# Mutational analysis of an antibody Fv designed against a DUF2283 protein

The target is a DUF2283 domain-containing protein from Aerosakkonema.

Target sequence (residues cited without a prefix): MNIHYDPEVDALYIELLPLAPGTAENRELTEDIIADYSADGKLAGLEILDASQVLGEQLQEIIVEDASVGVIHRLALL

Starting Fv (heavy chain H: and light chain L:, each numbered sequentially): VH: EVQLVESGGGLVQPGGSLRLSCAASGFTFSDYAMHWVRQAPGKGLEWVASIYPDSGITYYADSVKGRFTISADTSKNTAYLQMNSLRAEDTAVYYCARALSAVPKTGLGYWGQGTLVTVSS VL: DIQMTQSPSSLSASVGDRVTITCRASQSIIVYLAWYQQKPGKAPKLLIYSARSLRSGVPSRFSGSRSGTDFTLTISSLQPEDFATYYCQQQYSTPLTFGQGTKVEIK

Here is the predicted structure of the unmutated complex.
Amino acid sequence: MNIHYDPEVDALYIELLPLAPGTAENRELTEDIIADYSADGKLAGLEILDASQVLGEQLQEIIVEDASVGVIHRLALL
Amino acid sequence: EVQLVESGGGLVQPGGSLRLSCAASGFTFSDYAMHWVRQAPGKGLEWVASIYPDSGITYYADSVKGRFTISADTSKNTAYLQMNSLRAEDTAVYYCARALSAVPKTGLGYWGQGTLVTVSS
Amino acid sequence: DIQMTQSPSSLSASVGDRVTITCRASQSIIVYLAWYQQKPGKAPKLLIYSARSLRSGVPSRFSGSRSGTDFTLTISSLQPEDFATYYCQQQYSTPLTFGQGTKVEIK
């Protein structure tokens, strides 16, 4: 799972599955959130536009909690 | 600094061929879609072709399919447009352009100066 | 193919005027609409991406908006340097079609 933040456009992209460029079927979930589907109907990614406004301070890091072993990982985005 | 420099334009007879080059610098070439956009004298903009250099996937306008080939050489940071079977209506300034961002569908953020192709007997 | 119908084809306005240019897509393109400014003899310059996002370095008098498949570029107070031709372009799917352009002339 890849997470990309581009500060030039202030957009966050969460890649759930690899998807060939130009092949996404985009679906607007909200004004600022777009789901990208593969041709076979699987959710392949999420686009978050205006990410600093939408996420605020939550954009600074990702918290990954693995409750099965009680481990918390903190990953800086900014 | 992102820079795009087109070359290879000129005068060519109908049915002839020409290869345009777009030399790129200032960014990781394989990370961004590259495009050719043309503008006939006194007319609007027309998208011609796109390439994703990482995957090699290409797209073409119907008006050029089968005649034009877009390609990229990542070792030279250069995109190309091979134009065959040229027609008078292909006369235009040809711009190369890079996507604004690796985030998809954000538009054409960087443009070269353009190179003129004239197809005339 | 997605057609982009841009209006008006030309307009004349005075410095300080509010100018609006519209672009209609023939089908949904979500937010995937770019606006460009082009001056004579120059390459186009991207102003707005994703319908309403202002590119860094573009003056704040430029704005974009969307209502369904109708998109609007607004210049809130026209300046002498804004006379140019403006194009919309959809980025949703190939072919990445442009509108036919709007020429803005200063009176």

All structures here are computed, and every statement about binding rests on a prediction of the interface, not on a measurement.

## CDR-H3 and CDR-L2 at the target's strands

The first mutant, V to I at position H:103 in CDR-H3, scores above the starting design. The valine lies against target V9 and A11, and the isoleucine keeps both while also reaching H4, D6 and Y13. Its extra carbon probably lets it cover more of the strand surface without giving up the branched, nonpolar shape. This mutant becomes the parent, the design on which further mutations are made.

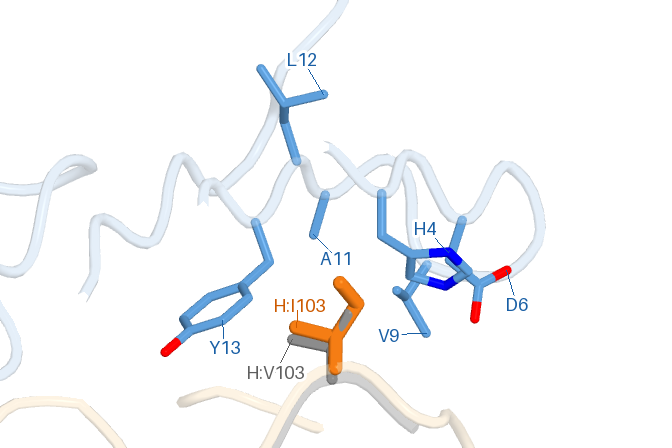
V to I at position H:103, with the old side chain in gray, the new one in orange, and target H4, D6, V9, A11, L12 and Y13 in blue. In every panel, a dashed line is a polar contact in that particular model; some don't hold up in repeat predictions, and the text doesn't count them.

With S to A at position L:50 in CDR-L2, computed binding is essentially unchanged. Serine and alanine both only graze target L49, so the hydroxyl appears to contribute little. The parent keeps its serine.

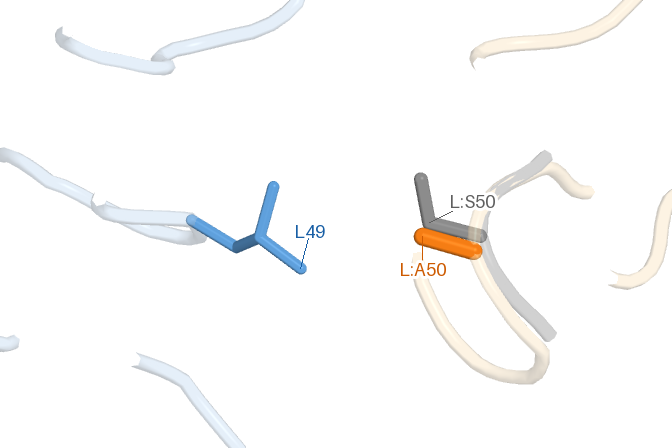
S to A at position L:50, beside target L49.

## CDR-H2 and the loop around target P21

Mutating Y to N at position H:52 in CDR-H2 puts the design behind the parent in the prediction. The tyrosine rests against target P21, a common pairing in which an aromatic face covers the proline ring, whereas the shorter, polar asparagine hardly reaches it. Elsewhere, H:I57 leaves A20 and H:I103 leaves V9, although H:Y110 gains packing against E8. The mutation is not kept.

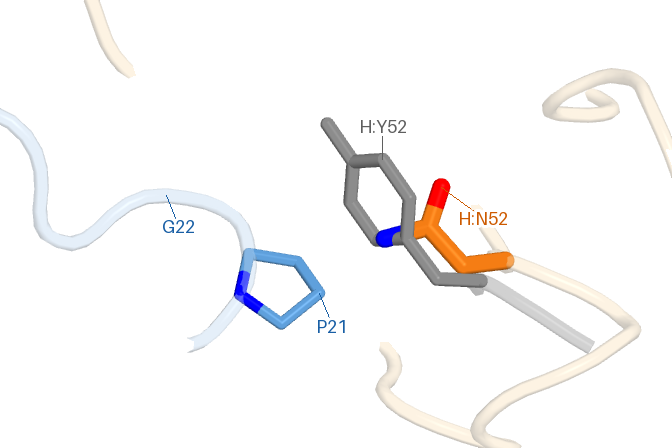
Y to N at position H:52, with target P21 and G22.

A mutant with Y to G at position H:52 scores far below the parent. Glycine has no side chain and makes no lasting contact with the target, and H:I103 again loses V9. Tyrosine, asparagine and glycine rank in the order of their contact with P21, which suggests that covering the proline is the role of this position. H:Y52 stays.

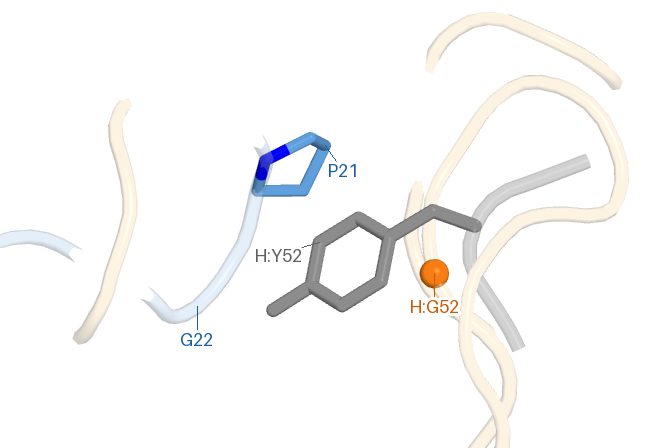
Y to G at position H:52, with target P21 and G22.

## CDR-L1, CDR-L2 and the patch around target V9

Two CDR-L1 mutations, I to F at position L:30 and Y to F at position L:32, together make the Fv much less likely to bind, by the model. L:F30 still meets target N26 and E28 but lacks the isoleucine's contacts with R27 and I34. L:F32 stays against I34, but it no longer lies along N26, and it lacks the hydroxyl that hydrogen bonds to N26 and E47. H:I103 also loses D6. The missing hydrogen bonds are a plausible cause, though neither mutation is tested alone. Both are dropped.

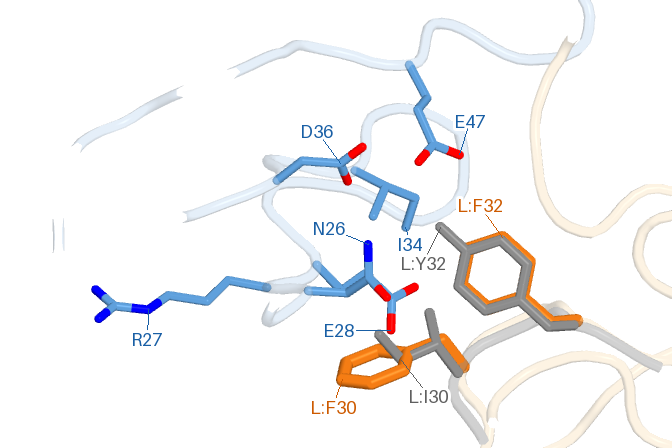
I to F at position L:30 and Y to F at position L:32, with target N26, R27, E28, I34, D36 and E47.

Computed binding goes down sharply with L to R at position H:100 in CDR-H3. The leucine makes a nonpolar contact with target V9. The arginine mutant cannot be placed reliably on the target, so its contacts are unknown. A long, charged side chain is presumably a poor partner for the valine, and the parent retains leucine.

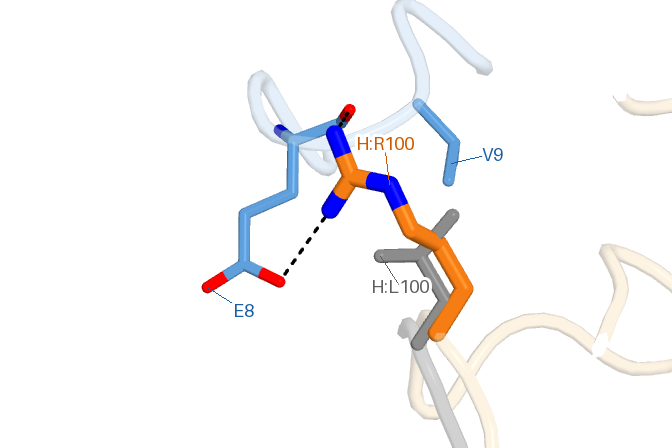
L to R at position H:100, with target E8 and V9.

The mutant carrying Y to D at position L:32 comes out far behind in the prediction. Aspartate only brushes target N26, giving up the tyrosine's hydrogen bonds to N26 and E47 and its packing against N26 and I34. It also brings a negative charge toward the acidic E47, which may add repulsion. Taken with the phenylalanine mutant, this suggests that the site favors a ring that carries a hydroxyl. L:Y32 is retained.

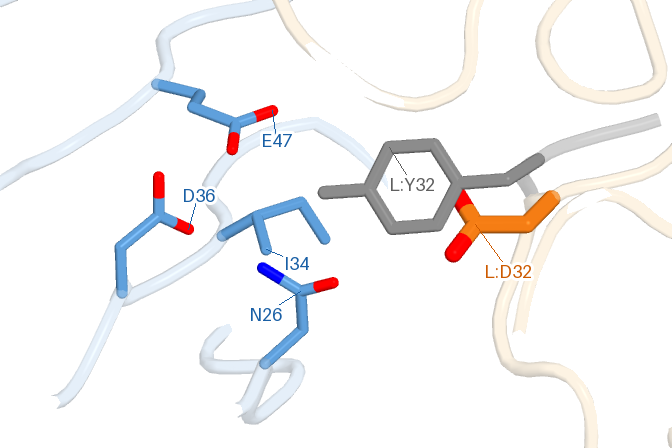
Y to D at position L:32, with target N26, I34, D36 and E47.

In CDR-L2, S to W at position L:50 combined with R to N at position L:52 scores about level with the parent. The tryptophan spreads over target V9, A11 and L49, where serine scarcely reaches L49. The asparagine, however, loses the arginine's salt bridges to E31 and D32 and has no regular partner, and L:Y92 loses its packing against N26. A nonpolar gain may be cancelling an electrostatic loss, but the pair does not separate the two. Neither mutation is carried forward.

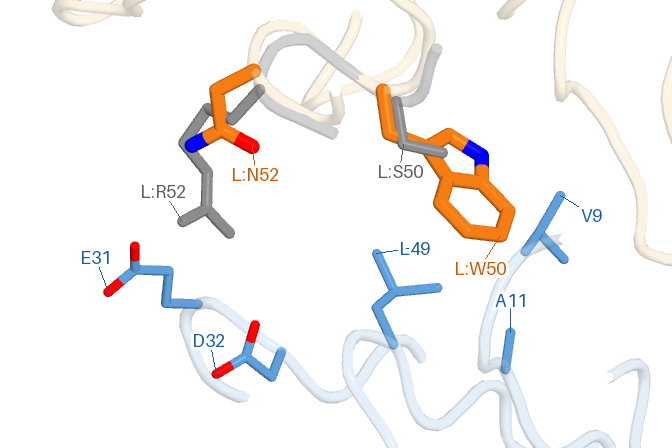
S to W at position L:50 and R to N at position L:52, with target V9, A11, E31, D32 and L49.

## CDR-H3 and its neighboring loops

With T in place of K at position H:105 in CDR-H3, computed binding goes down. The lysine hydrogen bonds to target N26, while the shorter threonine sits against L49 instead. Other contacts shift as well: H:Y59 moves its backbone hydrogen bond from P21 to G22, H:Y52 gains G22 and H:P104 gains E47, while H:I103 loses V9 and L:Y92 loses its packing against N26. The cost may come from the reduced hold on N26 or from this wider rearrangement. The lysine stays.

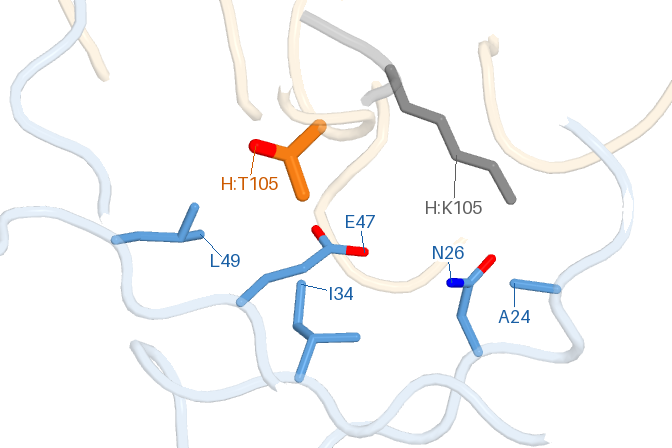
K to T at position H:105, with target A24, N26, I34, E47 and L49.

Pairing D to E at position H:54 in CDR-H2 with P to I at position H:104 in CDR-H3 brings the design out ahead in the prediction. The longer glutamate reaches target P21, whereas the aspartate has no consistent contact. The proline only skims Y13 and E47, but the isoleucine settles among V9, A11, E47 and L49, a largely nonpolar patch that suits a branched hydrocarbon.

CDR-H2 also adjusts. H:Y52 adds G22, H:I57 moves from A20 to T23, and H:S55 replaces H:Y59 in hydrogen bonding to the P21 backbone. In CDR-H3, H:I103 loses V9. Either mutation could account for the gain, and both enter the new parent.

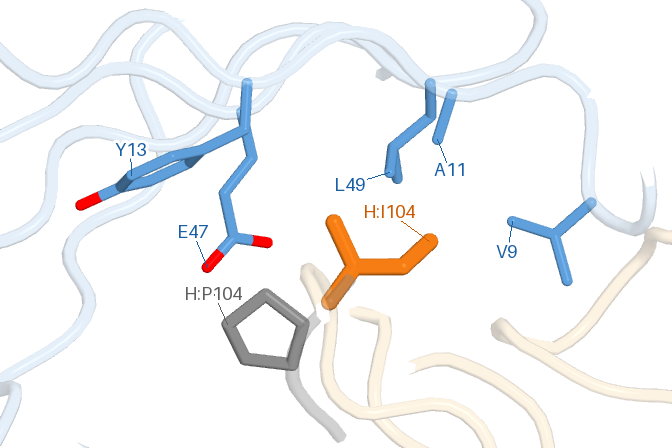
P to I at position H:104, with target V9, A11, Y13, E47 and L49.

The model finds little difference when Y to W at position H:110 in CDR-H3 is combined with Y to V at position L:92 in CDR-L3. H:Y110 hydrogen bonds to target E8 and L:Y92 to the backbone of N26, and their replacements keep only glancing contact with those residues. L:I30 gains R27. The two hydrogen bonds appear dispensable in this setting, but the mutant offers no advantage and the parent is unchanged.

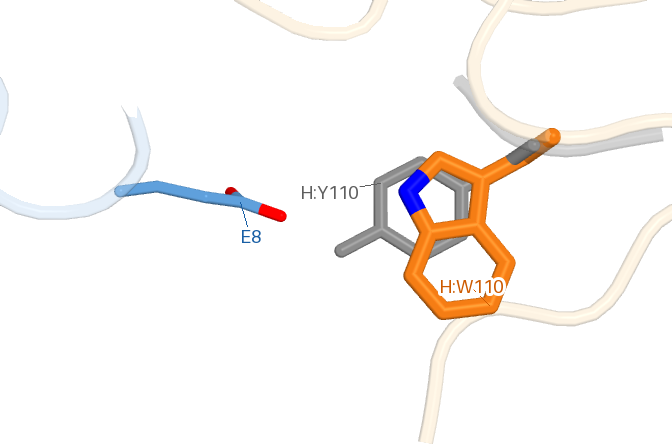
Y to W at position H:110, beside target E8.

Changing S to H at position H:101 in CDR-H3 makes the Fv more likely to bind, by the model. The serine hydrogen bonds to target D6 and touches V9, while the histidine lies against both without that bond. H:I103 loses H4 and D6, and H:I57 loses T23. The broader imidazole ring may cover this site better than a small hydroxyl, although the contacts alone do not clearly explain the gain. This mutant becomes the parent.

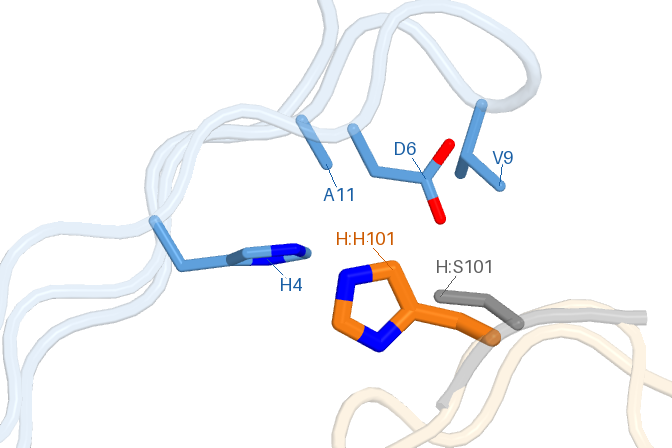
S to H at position H:101, with target H4, D6, V9 and A11.

A mutant with K to H at position H:105 scores on a par with the new parent. The histidine makes only slight contact with target N26, where the lysine both packs and hydrogen bonds. H:E54 and H:S55 lose their contacts with P21, and L:V31 gains E31. The lysine's hydrogen bond therefore seems unnecessary here, so its loss may not be the whole explanation for the threonine result in the earlier parent. The mutation is not adopted.

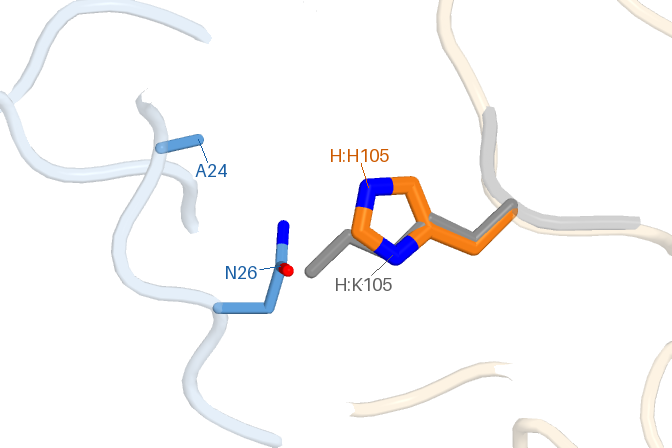
K to H at position H:105, with target A24 and N26.

Computed binding falls steeply when I to P at position H:103 is made together with Y to Q at position L:49, a framework site. Proline keeps the isoleucine's contact with target Y13. Glutamine remains against V9 but lacks the tyrosine's hydrogen bond to the V9 backbone. In CDR-H2, H:E54 and H:S55 let go of P21 and H:Y59 of G22, while new packing forms between H:I104 and Y13, L:Y32 and E47, and L:S50 and L49. The lost backbone bond, proline's constraint on the shape of CDR-H3, or both could be responsible. The pair is discarded.

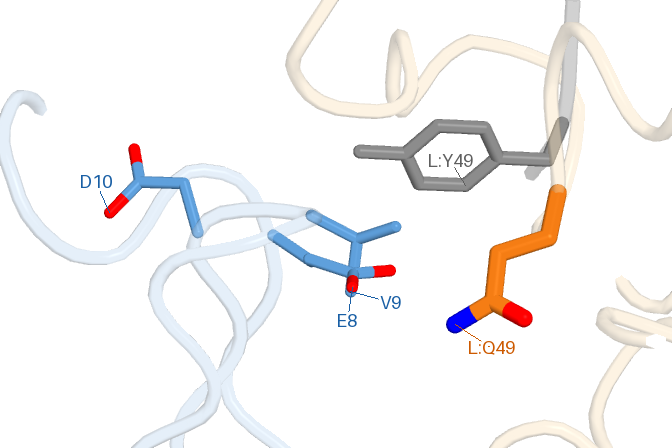
Y to Q at position L:49, with target E8, V9 and D10.

## Contacts around target E28, P21 and Y13

Exchanging I for L at position L:30 leaves the prediction about where it was. Both isomers contact target N26 and E28, with leucine touching R27 in place of I34. H:E54 and H:S55 again lose P21. Either aliphatic shape seems to fit this part of CDR-L1, and the parent keeps isoleucine.

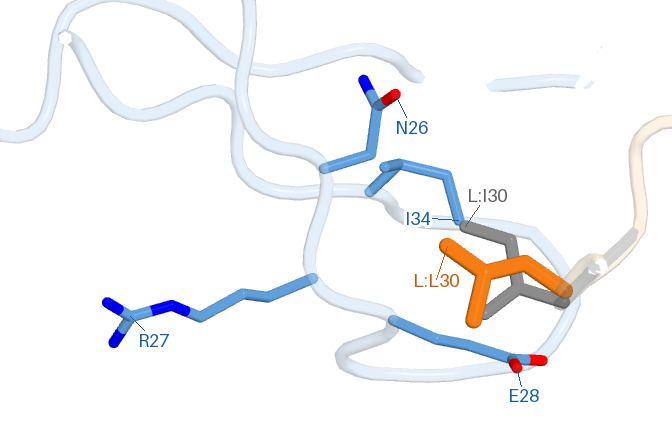
I to L at position L:30, with target N26, R27, E28 and I34.

The combination of S to N at position H:55 in CDR-H2 and Y to S at position H:110 comes out neither ahead nor behind in the prediction. Asparagine preserves the hydrogen bond to the backbone of target P21, while the small serine at H:110 loses both the bond and the packing with E8. L:I30 shifts from I34 to R27. As with the tryptophan mutant, the contact between H:110 and E8 appears to matter little. Neither mutation is kept.

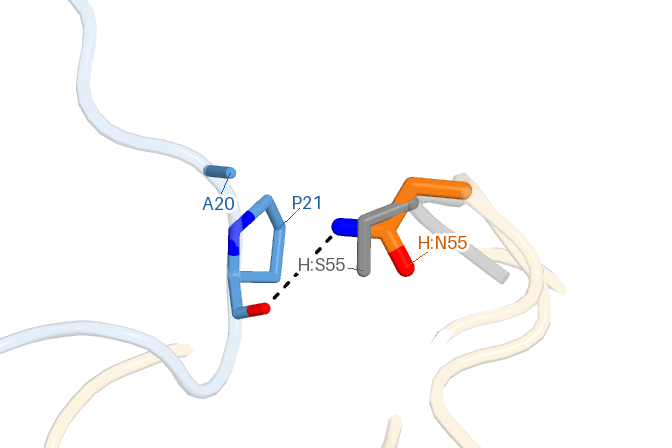
S to N at position H:55, with target A20 and P21.

With I to F at position H:103, computed binding holds steady. Both side chains lean on target Y13, and the larger ring finds no additional partner. H:E54 and H:S55 lose P21, as they do in other mutants that score level, which suggests that those contacts carry little weight. The isoleucine remains.

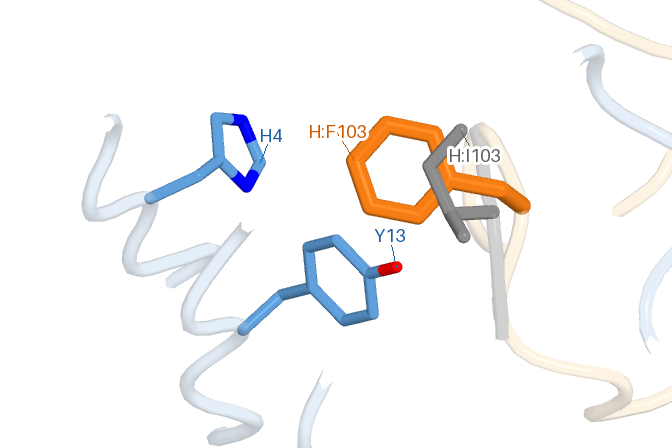
I to F at position H:103, with target H4 and Y13.

## The interface as a whole

The best design carries D to E at position H:54, S to H at position H:101, V to I at position H:103 and P to I at position H:104. It scores far above the starting Fv, and its interface is predicted with confidence.

Final Fv: VH: EVQLVESGGGLVQPGGSLRLSCAASGFTFSDYAMHWVRQAPGKGLEWVASIYPESGITYYADSVKGRFTISADTSKNTAYLQMNSLRAEDTAVYYCARALHAIIKTGLGYWGQGTLVTVSS VL: DIQMTQSPSSLSASVGDRVTITCRASQSIIVYLAWYQQKPGKAPKLLIYSARSLRSGVPSRFSGSRSGTDFTLTISSLQPEDFATYYCQQQYSTPLTFGQGTKVEIK

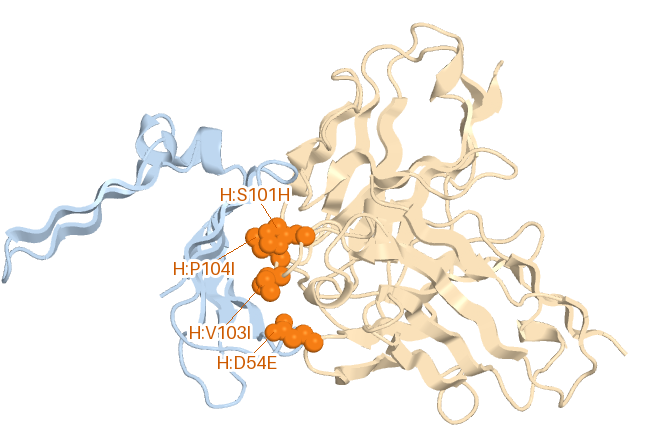
The whole final complex, with the target in pale blue, the binder in pale orange, and the side chains that differ from the start as orange spheres.

The predictions favor a CDR-H3 that covers the target surface around V9, Y13 and L49 with mostly nonpolar side chains. That means leucine at H:100 against V9, histidine at H:101 over D6 and V9, and isoleucine or phenylalanine at H:103 against Y13. Isoleucine at H:104, beside E47 and L49, fits the same pattern, although its gain is seen only together with H:E54.

Around this center, the model favors tyrosine at H:52 to cover P21, and tyrosine at L:32 to lie against I34 and hydrogen bond to N26 and E47. L:Y49, which bonds to the V9 backbone, is probably worth keeping, on the evidence of a paired mutation. L:R52 complements the acidic E31 and D32, and L:R66 does the same for E28, though neither arginine is tested alone. Positions L:30, L:50, L:92, H:55 and H:110 each accept some substitution, and H:105 accepts lysine or histidine.

The predictions disfavor a small residue at H:52, arginine at H:100, aspartate at L:32 and threonine at H:105. They also disfavor phenylalanine at both L:30 and L:32, and proline at H:103 combined with glutamine at L:49. Overall, computed binding is best when the tyrosines at H:52, L:32 and L:49 stay in place and CDR-H3 presents fuller side chains to the target's strands.